Researcher: The target is a YbhB/YbcL family Raf kinase inhibitor-like protein from Mesorhizobium: MTLRFGLTMLAVVAFAGHAAAFEISSPSVSDGKWDAKYLGDKAGCGGKSVSIALAWKDPPAGTKSYALTMFDPDANGGKGFWHWLAWNIPASAKGLGEGAGAEGGKHMPKGSVLGKGGIGRAGYFGPCPPPGSGQHHYVFTLYALGEKTLRIPENPLPDMVSVAAKSSALGEATATYTYGR

The starting design is a 71-residue minibinder: MKSTYELILEVVEKFYDYYKDKGVSQEEFKKNLKEQLIVIFPSVDSSKIRRIVDEGGDKPEDFKEILEELR

This is the structural model for those sequences.
């Protein structure tokens, strides 16, 4: 008397349809090299703090605005350093041109707000790692937001920009570029 | 994806780290923290936020039990 249980393995074929990925990149540093103009304009880095160009594609459906952060997690004993903070970038924007992050925001897309980063500048401050501290990671994060206006207090702490953006984000895209001296 | 609880705790942690060496009063710390949380998390009842901050203290660990009601 042999009882054979046929184990029917129901193979669930998940169709991994190629959903277009929300992506950000920089044509300015795509080869991993930082032209000096993109480097910090203070602390002897020899730069001009011209912001790198950014391009993005395939944001989540329902995106009404963007927030952008540039963060160096390797700075300040691992506490990090905020190099660029922006929000309320219009949903129609497909990128930021070279130099868009100039203090005062006159080259940012209309409606954008520049926050004060680690040096207290409302605008881009370029990479300026201490000499001999190794390669630093400059993390650009673009948050696709479901609202036109980021809910954030006046004069926010830089970290609060990241938290507020995450609370409203439909998705995020990240690119990391390294620099050391 | 971070929950509302995790994001509120992140705000508390960042606030503590920023203010711990600034010499601000506990009253001023709690006032500023309430204002931040109310703006960032409008889906959370503001009276609940005020209670959480007033009962929590000035350290992140003081908040964890109170925040459990948001999980």
């Amino acid at each position: 008397m042999t009882l054979r249980f046929g184990l029917t393995m129901l193979a669930v074929v998940a169709f991994a349809g190629h959903a277009a990925a929300f992506e950000i990149s920089s044509p300015s540093v795509s080869d991993g090299k930082w032209d000096a103009k993109y480097l910090g304009d203070k602390a002897g880095c020899g730069g001009k703090s011209v912001s790198i160009a950014l391009a993005w594609k395939d944001p989540p459906a329902g995106t009404k605005s963007y927030a952008l952060t540039m963060f160096d997690p390797d700075a300040n004993g691992g506490k990090g350093f905020w190099h660029w903070l922006a929000w309320n970038i219009p949903a129609s924007a497909k990128g930021l041109g070279e130099g868009a992050g100039a203090e005062g925001g006159k080259h940012m897309p209309k409606g954008s707000v520049l926050g004060k980063g680690g040096i207290g500048r409302a605008g881009y401050f370029g990479p300026c790692p201490p000499p001999g501290s190794g390669q630093h990671h400059y993390v650009f994060t673009l948050y696709a937001l479901g609202e036109k206006t980021l809910r954030i207090p006046e004069n926010p702490l830089p970290d609060m920009v990241s938290v507020a953006a995450k609370s409203s984000a439909l998705g995020e895209a990240t690119a990391t570029y390294t620099y050391g001296r | 994806m971070k929950s509302t609880y995790e994001l509120i705790l992140e705000v508390v942690e960042k606030f503590y780290d920023y203010y711990k060496d600034k010499g601000v009063s506990q009253e001023e710390f709690k006032k500023n923290l309430k204002e931040q949380l109310i703006v960032i998390f409008p889906s959370v009842d503001s009276s609940k936020i005020r209670r959480i901050v007033d009962e929590g203290g000035d350290k992140p660990e003081d908040f964890k039990e109170i925040l459990e009601e948001l999980r």

How does it sit?

Modeller: Every structure and outcome here is computed, not measured. Residues numbered above 150 belong to the target, and the others we discuss to the binder. The binder's first helix lays Leu7, Glu10, Val11 and Lys14 along the target helix bearing Asp159, Met160, Val163, Lys166 and Ser167, while Phe15 and Tyr18 cover Leu157. The second helix and following loop meet Arg151, Ile152 and Pro153, with Ile40 reaching Met160 and Ala164.

Researcher: Take Leu7 to Ile, Lys14 to Arg, Gln36 to Met and Phe41 to Leu. Leu7 rests against Val163, Lys166 and Ser167, Lys14 pairs with Asp159, Gln36 meets Pro153, and Phe41 grazes Val163 and Ser167. Does this design bind less well than the start?

Modeller: Yes, far less well, by prediction. It has no reliable placement on the target, so these fairly conservative mutations can't be judged separately.

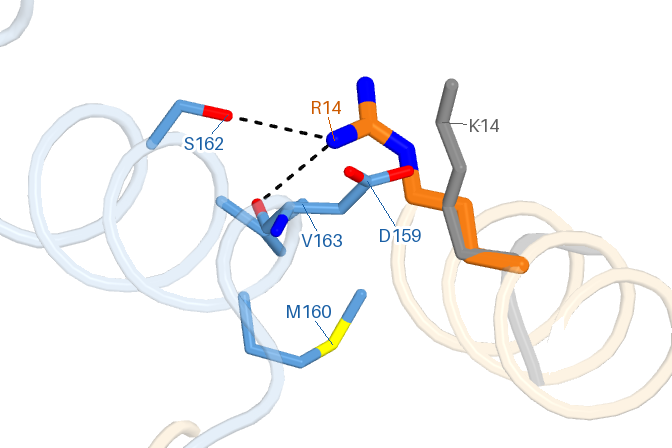
Lys14 to Arg near Asp159, Met160 and Val163, with the old side chain gray, the new one orange and target residues blue. The close-ups each come from a single predicted structure, whose polar contacts are dashed; the description keeps to bonds found in a majority of the models.

Researcher: Would Leu7 to Asp, Glu10 to Val, Lys14 to Tyr and Tyr18 to Leu be a step backward? Glu10 and Lys14 form salt bridges with Lys166 and Asp159, Leu7 touches Val163, and Tyr18 covers Leu157.

Modeller: Yes, predicted binding worsens greatly, and the pose is uncertain. Removing both bridges while putting a charge beside greasy Val163 is a plausible cause.

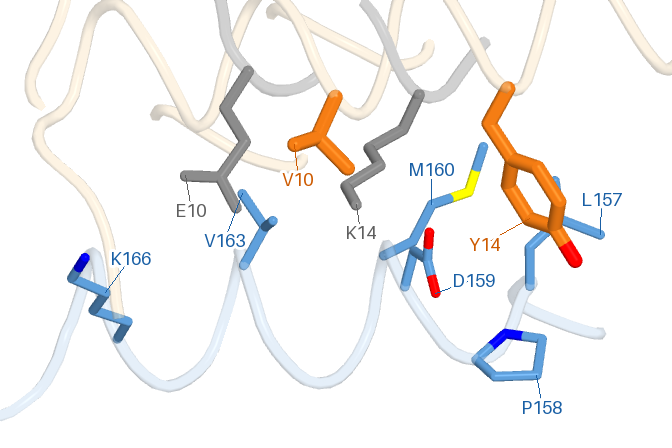
Lys14 to Tyr and Glu10 to Val near Asp159, Val163 and Lys166.

Researcher: Both Gln36 and Val39 touch Pro153, and Val39 also meets Ile152. Tell me whether Gln36 to Tyr with Val39 to Thr gains or loses affinity.

Modeller: It gains a great deal of predicted affinity and becomes the baseline. Tyr36 spans Pro153, Pro156 and Met160 and hydrogen-bonds to the Leu157 backbone, while Thr39 keeps valine's partners. Ile40's backbone now bonds to Arg151, Glu35 reaches Pro153, and Lys14 trades Met160 and its salt bridge for Val163. An aromatic ring suits proline and methionine surfaces, which may explain the gain, though neither mutation appears alone.

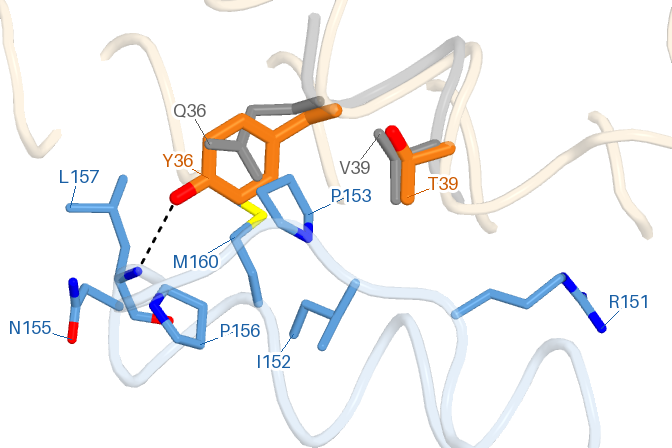
Gln36 to Tyr and Val39 to Thr near Ile152, Pro153, Pro156, Leu157 and Met160.

Researcher: Are Leu7 to Asp, Tyr18 to Val, Tyr36 to Met and Pro42 to Trp neutral together? The old residues touch Val163, Leu157, the Pro153 patch and Arg151, respectively.

Modeller: No, they're predicted to be highly detrimental, with no settled pose. Methionine can't reproduce tyrosine's hydrogen bond, and aspartate seems ill-suited to Leu7's nonpolar contact, but any of these mutations could contribute.

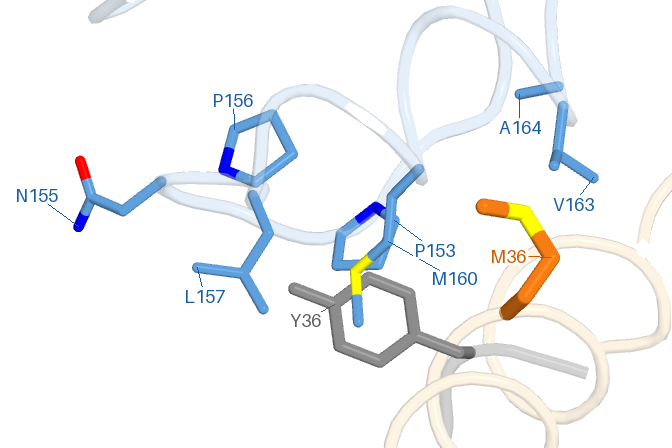
Tyr36 to Met near Pro153, Pro156, Leu157 and Met160.

Researcher: Lys2 sits near the like-charged Lys166, which Glu10 bridges to. With Lys2 to Arg and Glu10 to Phe, is binding weaker than the baseline's?

Modeller: Yes, much weaker in the prediction, and the placement is unreliable. Arginine keeps the positive charge while phenylalanine removes the negative one, probably leaving repulsion from Lys166 unbalanced.

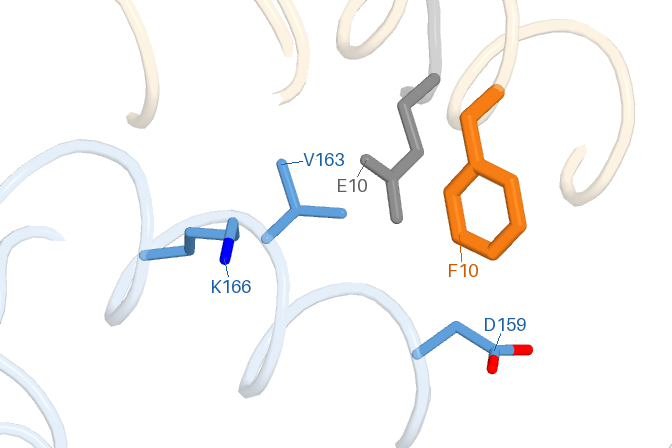
Glu10 to Phe near Asp159, Val163 and Lys166.

Researcher: Would Lys14 to Met, Glu35 to Met, Tyr36 to Met and Phe41 to Tyr set the binder back? Lys14 touches Asp159 and Val163, Glu35 and Tyr36 share Pro153, and Phe41 meets Ser167.

Modeller: Yes, modelled binding falls steeply, without a trustworthy pose. Flexible methionines are nonpolar, but may be poor substitutes for a flat ring and its hydrogen bond.

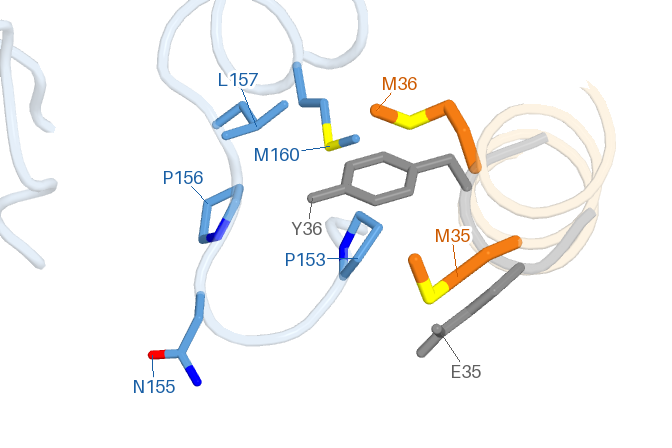
Tyr36 to Met and Glu35 to Met near Pro153, Leu157 and Met160.

Researcher: Leu7 and Glu10 both contact Val163 and Lys166, Phe41 meets Ser167, and Pro42 meets Arg151. Do Leu7 to Thr, Glu10 to Lys, Phe41 to Leu and Pro42 to Lys gain or lose affinity?

Modeller: They lose much predicted affinity. Thr7 only brushes Ser167, Leu41 has no lasting contact, and Val11 lets go of Val163. Lys10 touches Val163 without the salt bridge, and Lys42 still meets Arg151. Thinner packing and added positive charge on a binder facing lysine and arginine probably both hurt.

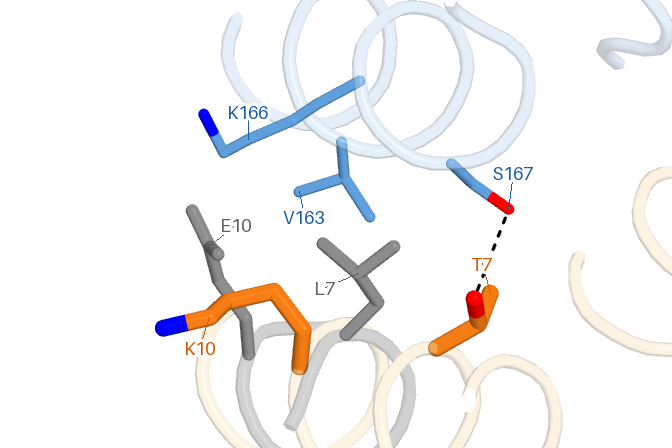
Leu7 to Thr and Glu10 to Lys near Val163, Lys166 and Ser167.

Researcher: Is a design with Glu10 to Arg, Lys14 to Leu, Tyr36 to Thr and Phe41 to Ile neutral for binding? The original residues contact Lys166, Asp159, the Pro153 patch and Ser167, respectively.

Modeller: No, it's predicted to be detrimental, though less severely than the previous design. Arg10 and Ile41 make no stable contact, and Leu7 loses Val163 and Lys166. Leu14 touches Asp159 and Met160. Thr36 keeps Pro153 and Met160 but seems too short for Pro156 or the Leu157 bond.

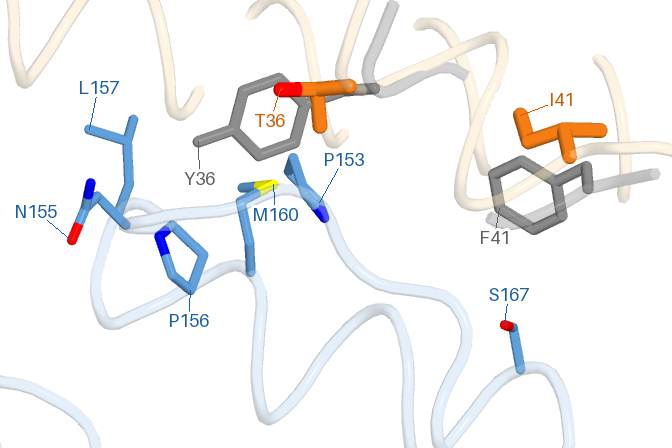
Tyr36 to Thr and Phe41 to Ile near Pro153, Leu157, Met160 and Ser167.

Researcher: Consider Leu7 to Ala, Glu10 to Asn, Glu35 to Arg and Pro42 to Gly. Leu7 and Glu10 cover Val163 and Lys166, Glu35 touches Pro153, and Pro42 touches Arg151. Does this bind less well?

Modeller: Yes, predicted binding is far poorer. Ala7 loses contact, while Asn10, Arg35 and Gly42 merely skim Val163, Pro153 and Arg151. Lys14 regains Met160, but that presumably can't offset the lost packing and salt bridge.

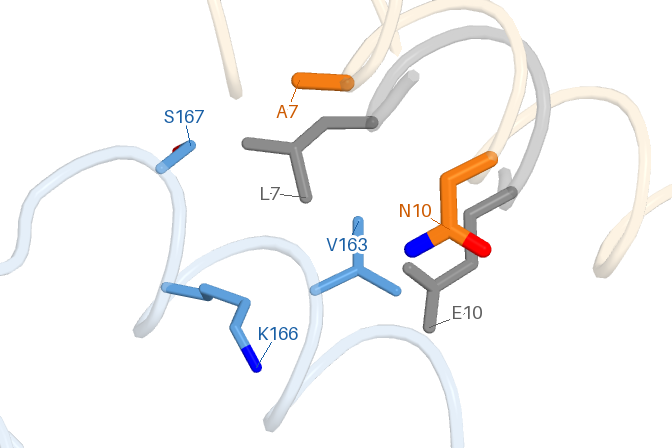
Leu7 to Ala and Glu10 to Asn near Val163, Lys166 and Ser167.

Researcher: Would Leu7 to Pro, Lys14 to Tyr, Thr39 to Val and Ile40 to Ser be a step backward? Leu7 and Lys14 touch Val163, Thr39 meets Ile152 and Pro153, and Ile40 rests on Ala164.

Modeller: Yes, a long one by prediction, with no dependable pose. Proline may disrupt the first helix, and serine gives up nonpolar bulk. The return to Val39 can't be assessed in this company.

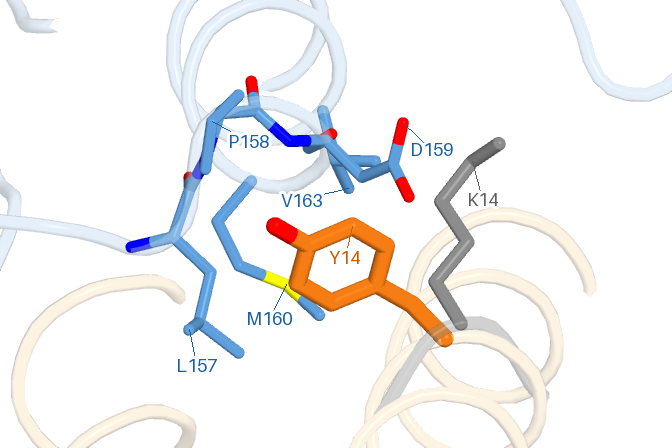
Lys14 to Tyr near Asp159, Met160 and Val163, with the variant laid onto the earlier design's pose.

Researcher: Glu10 pairs with Lys166, Tyr36 bonds to Leu157, Phe41 touches Ser167, and Pro42 touches Arg151. Is affinity gained or lost with Glu10 to Met, Tyr36 to Leu, Phe41 to His and Pro42 to Asp?

Modeller: Predicted affinity drops sharply, and the binder's position is unclear. Aspartate might complement Arg151, but methionine and leucine can't supply the salt bridge and hydrogen bond of the residues they replace.

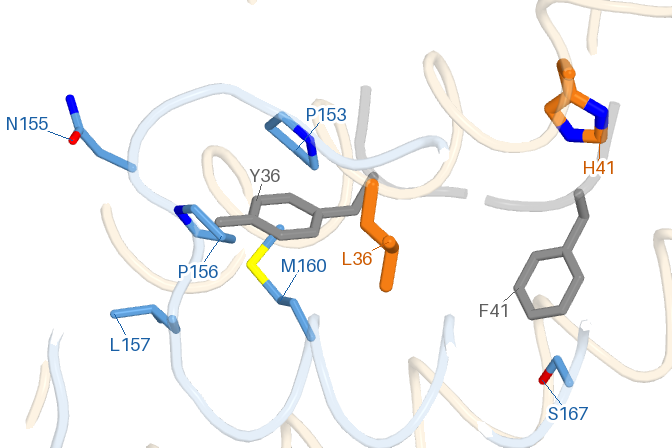
Tyr36 to Leu and Phe41 to His near Pro153, Leu157, Met160 and Ser167.

Researcher: Is Glu10 to Leu with Ile40 to Tyr a neutral change? Glu10 bridges to Lys166, while Ile40 contacts Ala164 and bonds through its backbone to Arg151.

Modeller: No, it's computed to be very harmful, leaving no credible pose. The charge pair is gone, and tyrosine may be too bulky for the space beside Ala164.

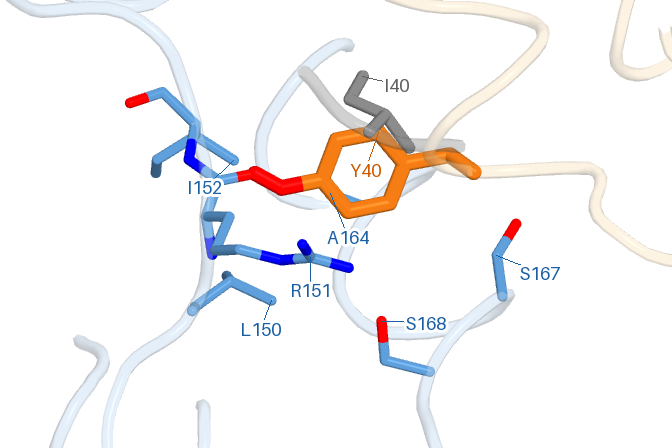
Ile40 to Tyr near Arg151, Ile152, Ala164 and Ser167.

Researcher: Leu7 and Lys14 lie against Val163, and Glu35 and Tyr36 against Pro153. Do Leu7 to Ser, Lys14 to Gln, Glu35 to Gln and Tyr36 to Arg weaken binding?

Modeller: Yes, greatly in the prediction, and no pose is convincing. Serine and arginine put polar groups against largely nonpolar patches, which probably costs packing on both helices.

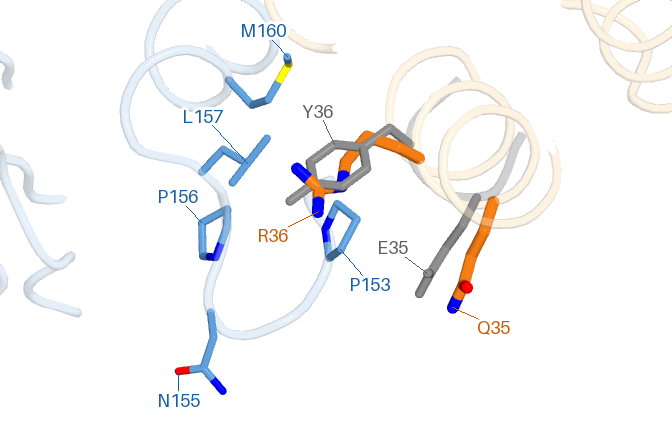
Tyr36 to Arg and Glu35 to Gln near Pro153, Leu157 and Met160, with the variant laid onto the earlier design's pose.

Researcher: Would Glu10 to Ile and Phe41 to Asn be a setback? Glu10 contacts Val163 and Lys166, and Phe41 contacts Ser167.

Modeller: Yes, expected binding worsens greatly, and the placement is doubtful. Isoleucine could suit Val163 but can't pair with Lys166. Losing the ring of Phe41 may also unsettle the binder's own packing.

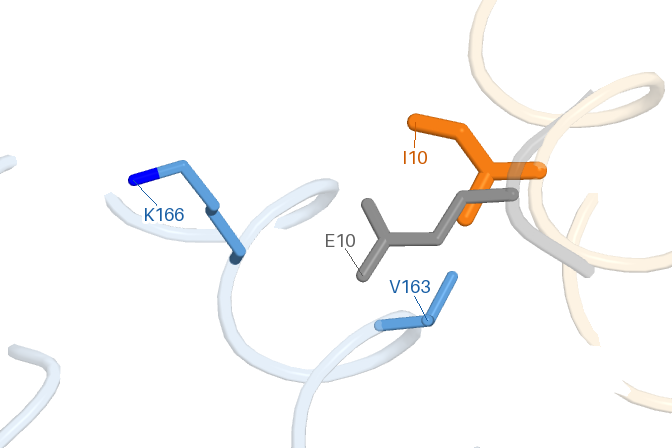
Glu10 to Ile near Val163 and Lys166.

Researcher: Tell me whether Gln26 to Pro, Glu35 to Lys, Val44 to Ile and Asp62 to Lys gain or lose affinity. Glu35 touches Pro153, and the others have no regular target contact.

Modeller: They gain predicted affinity, and this becomes the baseline. Lys35 still touches Pro153, the other mutated positions stay off the target, and Met1 now meets Ala169. The contacts don't really explain the gain. Changes in the binder's fold or overall charge might contribute.

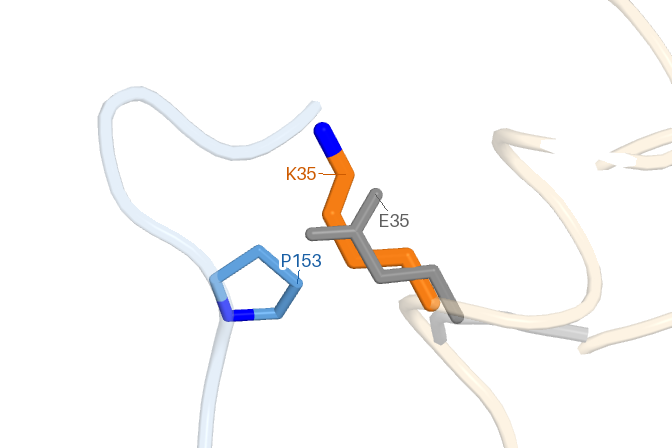
Glu35 to Lys near Pro153.

Researcher: Are Phe15 to Met, Tyr36 to His, Ile40 to Leu and Pro42 to Phe neutral? Phe15 and Tyr36 both engage Leu157 and Met160, Ile40 meets Ala164 and Arg151, and Pro42 meets Arg151.

Modeller: No, they're strongly detrimental by prediction. Met15 only grazes its partners. His36 keeps Pro153 and Met160 but loses Pro156 and the Leu157 bond, suggesting that a ring alone is insufficient. Leu40 keeps Ala164 without the backbone bond, and Phe42 touches Arg151. Leu7 loses Val163 and Thr39 loses Arg151, though Lys14 recovers its salt bridge.

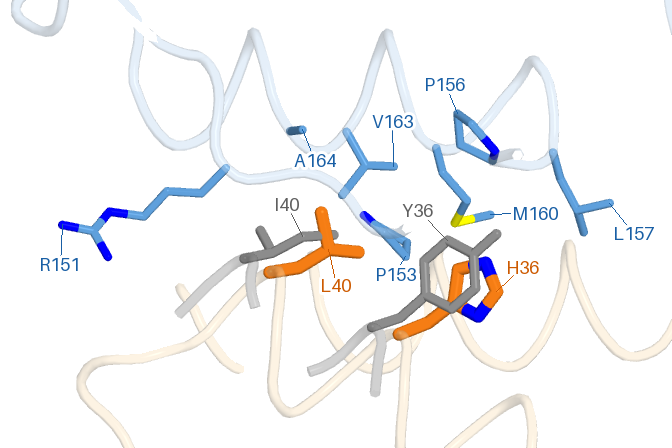
Tyr36 to His and Ile40 to Leu near Arg151, Pro153, Leu157, Met160 and Ala164.

Researcher: With Met1 to His, Tyr18 to Ala, Ile40 to Phe and Pro42 to Glu, does the design bind less well? The old residues touch Ala169, Leu157, Ala164 and Arg151, respectively.

Modeller: Yes, predicted binding is much weaker, with the pose unresolved. Alanine probably uncovers Leu157, and phenylalanine may crowd Ala164, as tyrosine might have.

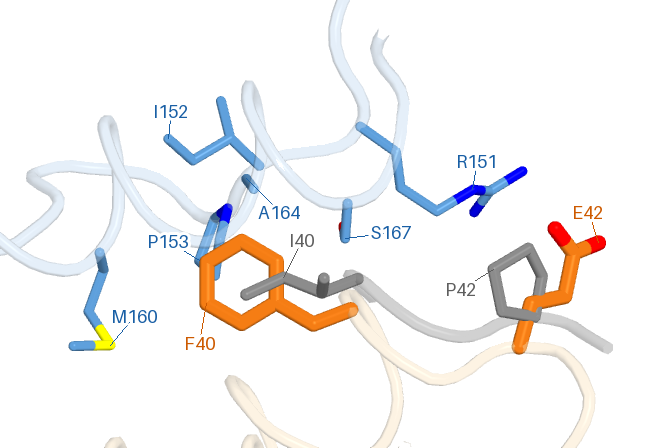
Ile40 to Phe and Pro42 to Glu near Arg151, Ile152, Met160 and Ala164.

Researcher: Which design is best overall?

Modeller: The one carrying Gln36 to Tyr and Val39 to Thr, plus Gln26 to Pro, Glu35 to Lys, Val44 to Ile and Asp62 to Lys. It is predicted to bind far better than the start, with a confidently modelled interface: MKSTYELILEVVEKFYDYYKDKGVSPEEFKKNLKKYLITIFPSIDSSKIRRIVDEGGDKPEKFKEILEELR

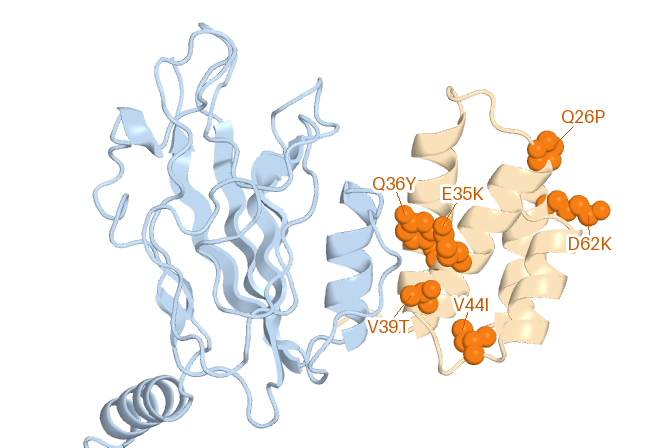
The whole final complex, with the target pale blue, the binder pale orange and side chains that differ from the start as orange spheres.

Researcher: What does this target want from a binder?

Modeller: The predictions favor nonpolar coverage secured by a few polar bonds. On the second helix, that means Tyr36 across Pro153, Pro156 and Met160, bonding to the Leu157 backbone, compact Thr39 beside Ile152, and Ile40 against Ala164 with its backbone bonded to Arg151. Pro42 adjoins that arginine. On the first helix, they favor aliphatic Leu7 and Val11 over Val163, acidic Glu10 facing Lys166, and aromatic Phe15 and Tyr18 over Leu157. Lys14 lies against Asp159, but its salt bridge seems dispensable.

They argue against small or polar residues at position 7, losing the acid at 10, replacing the tyrosine at 36, and bulky rings at 40. Replacing Phe41 or Pro42 also consistently accompanies predicted losses. Every mutation comes with others, so each of these preferences remains an inference.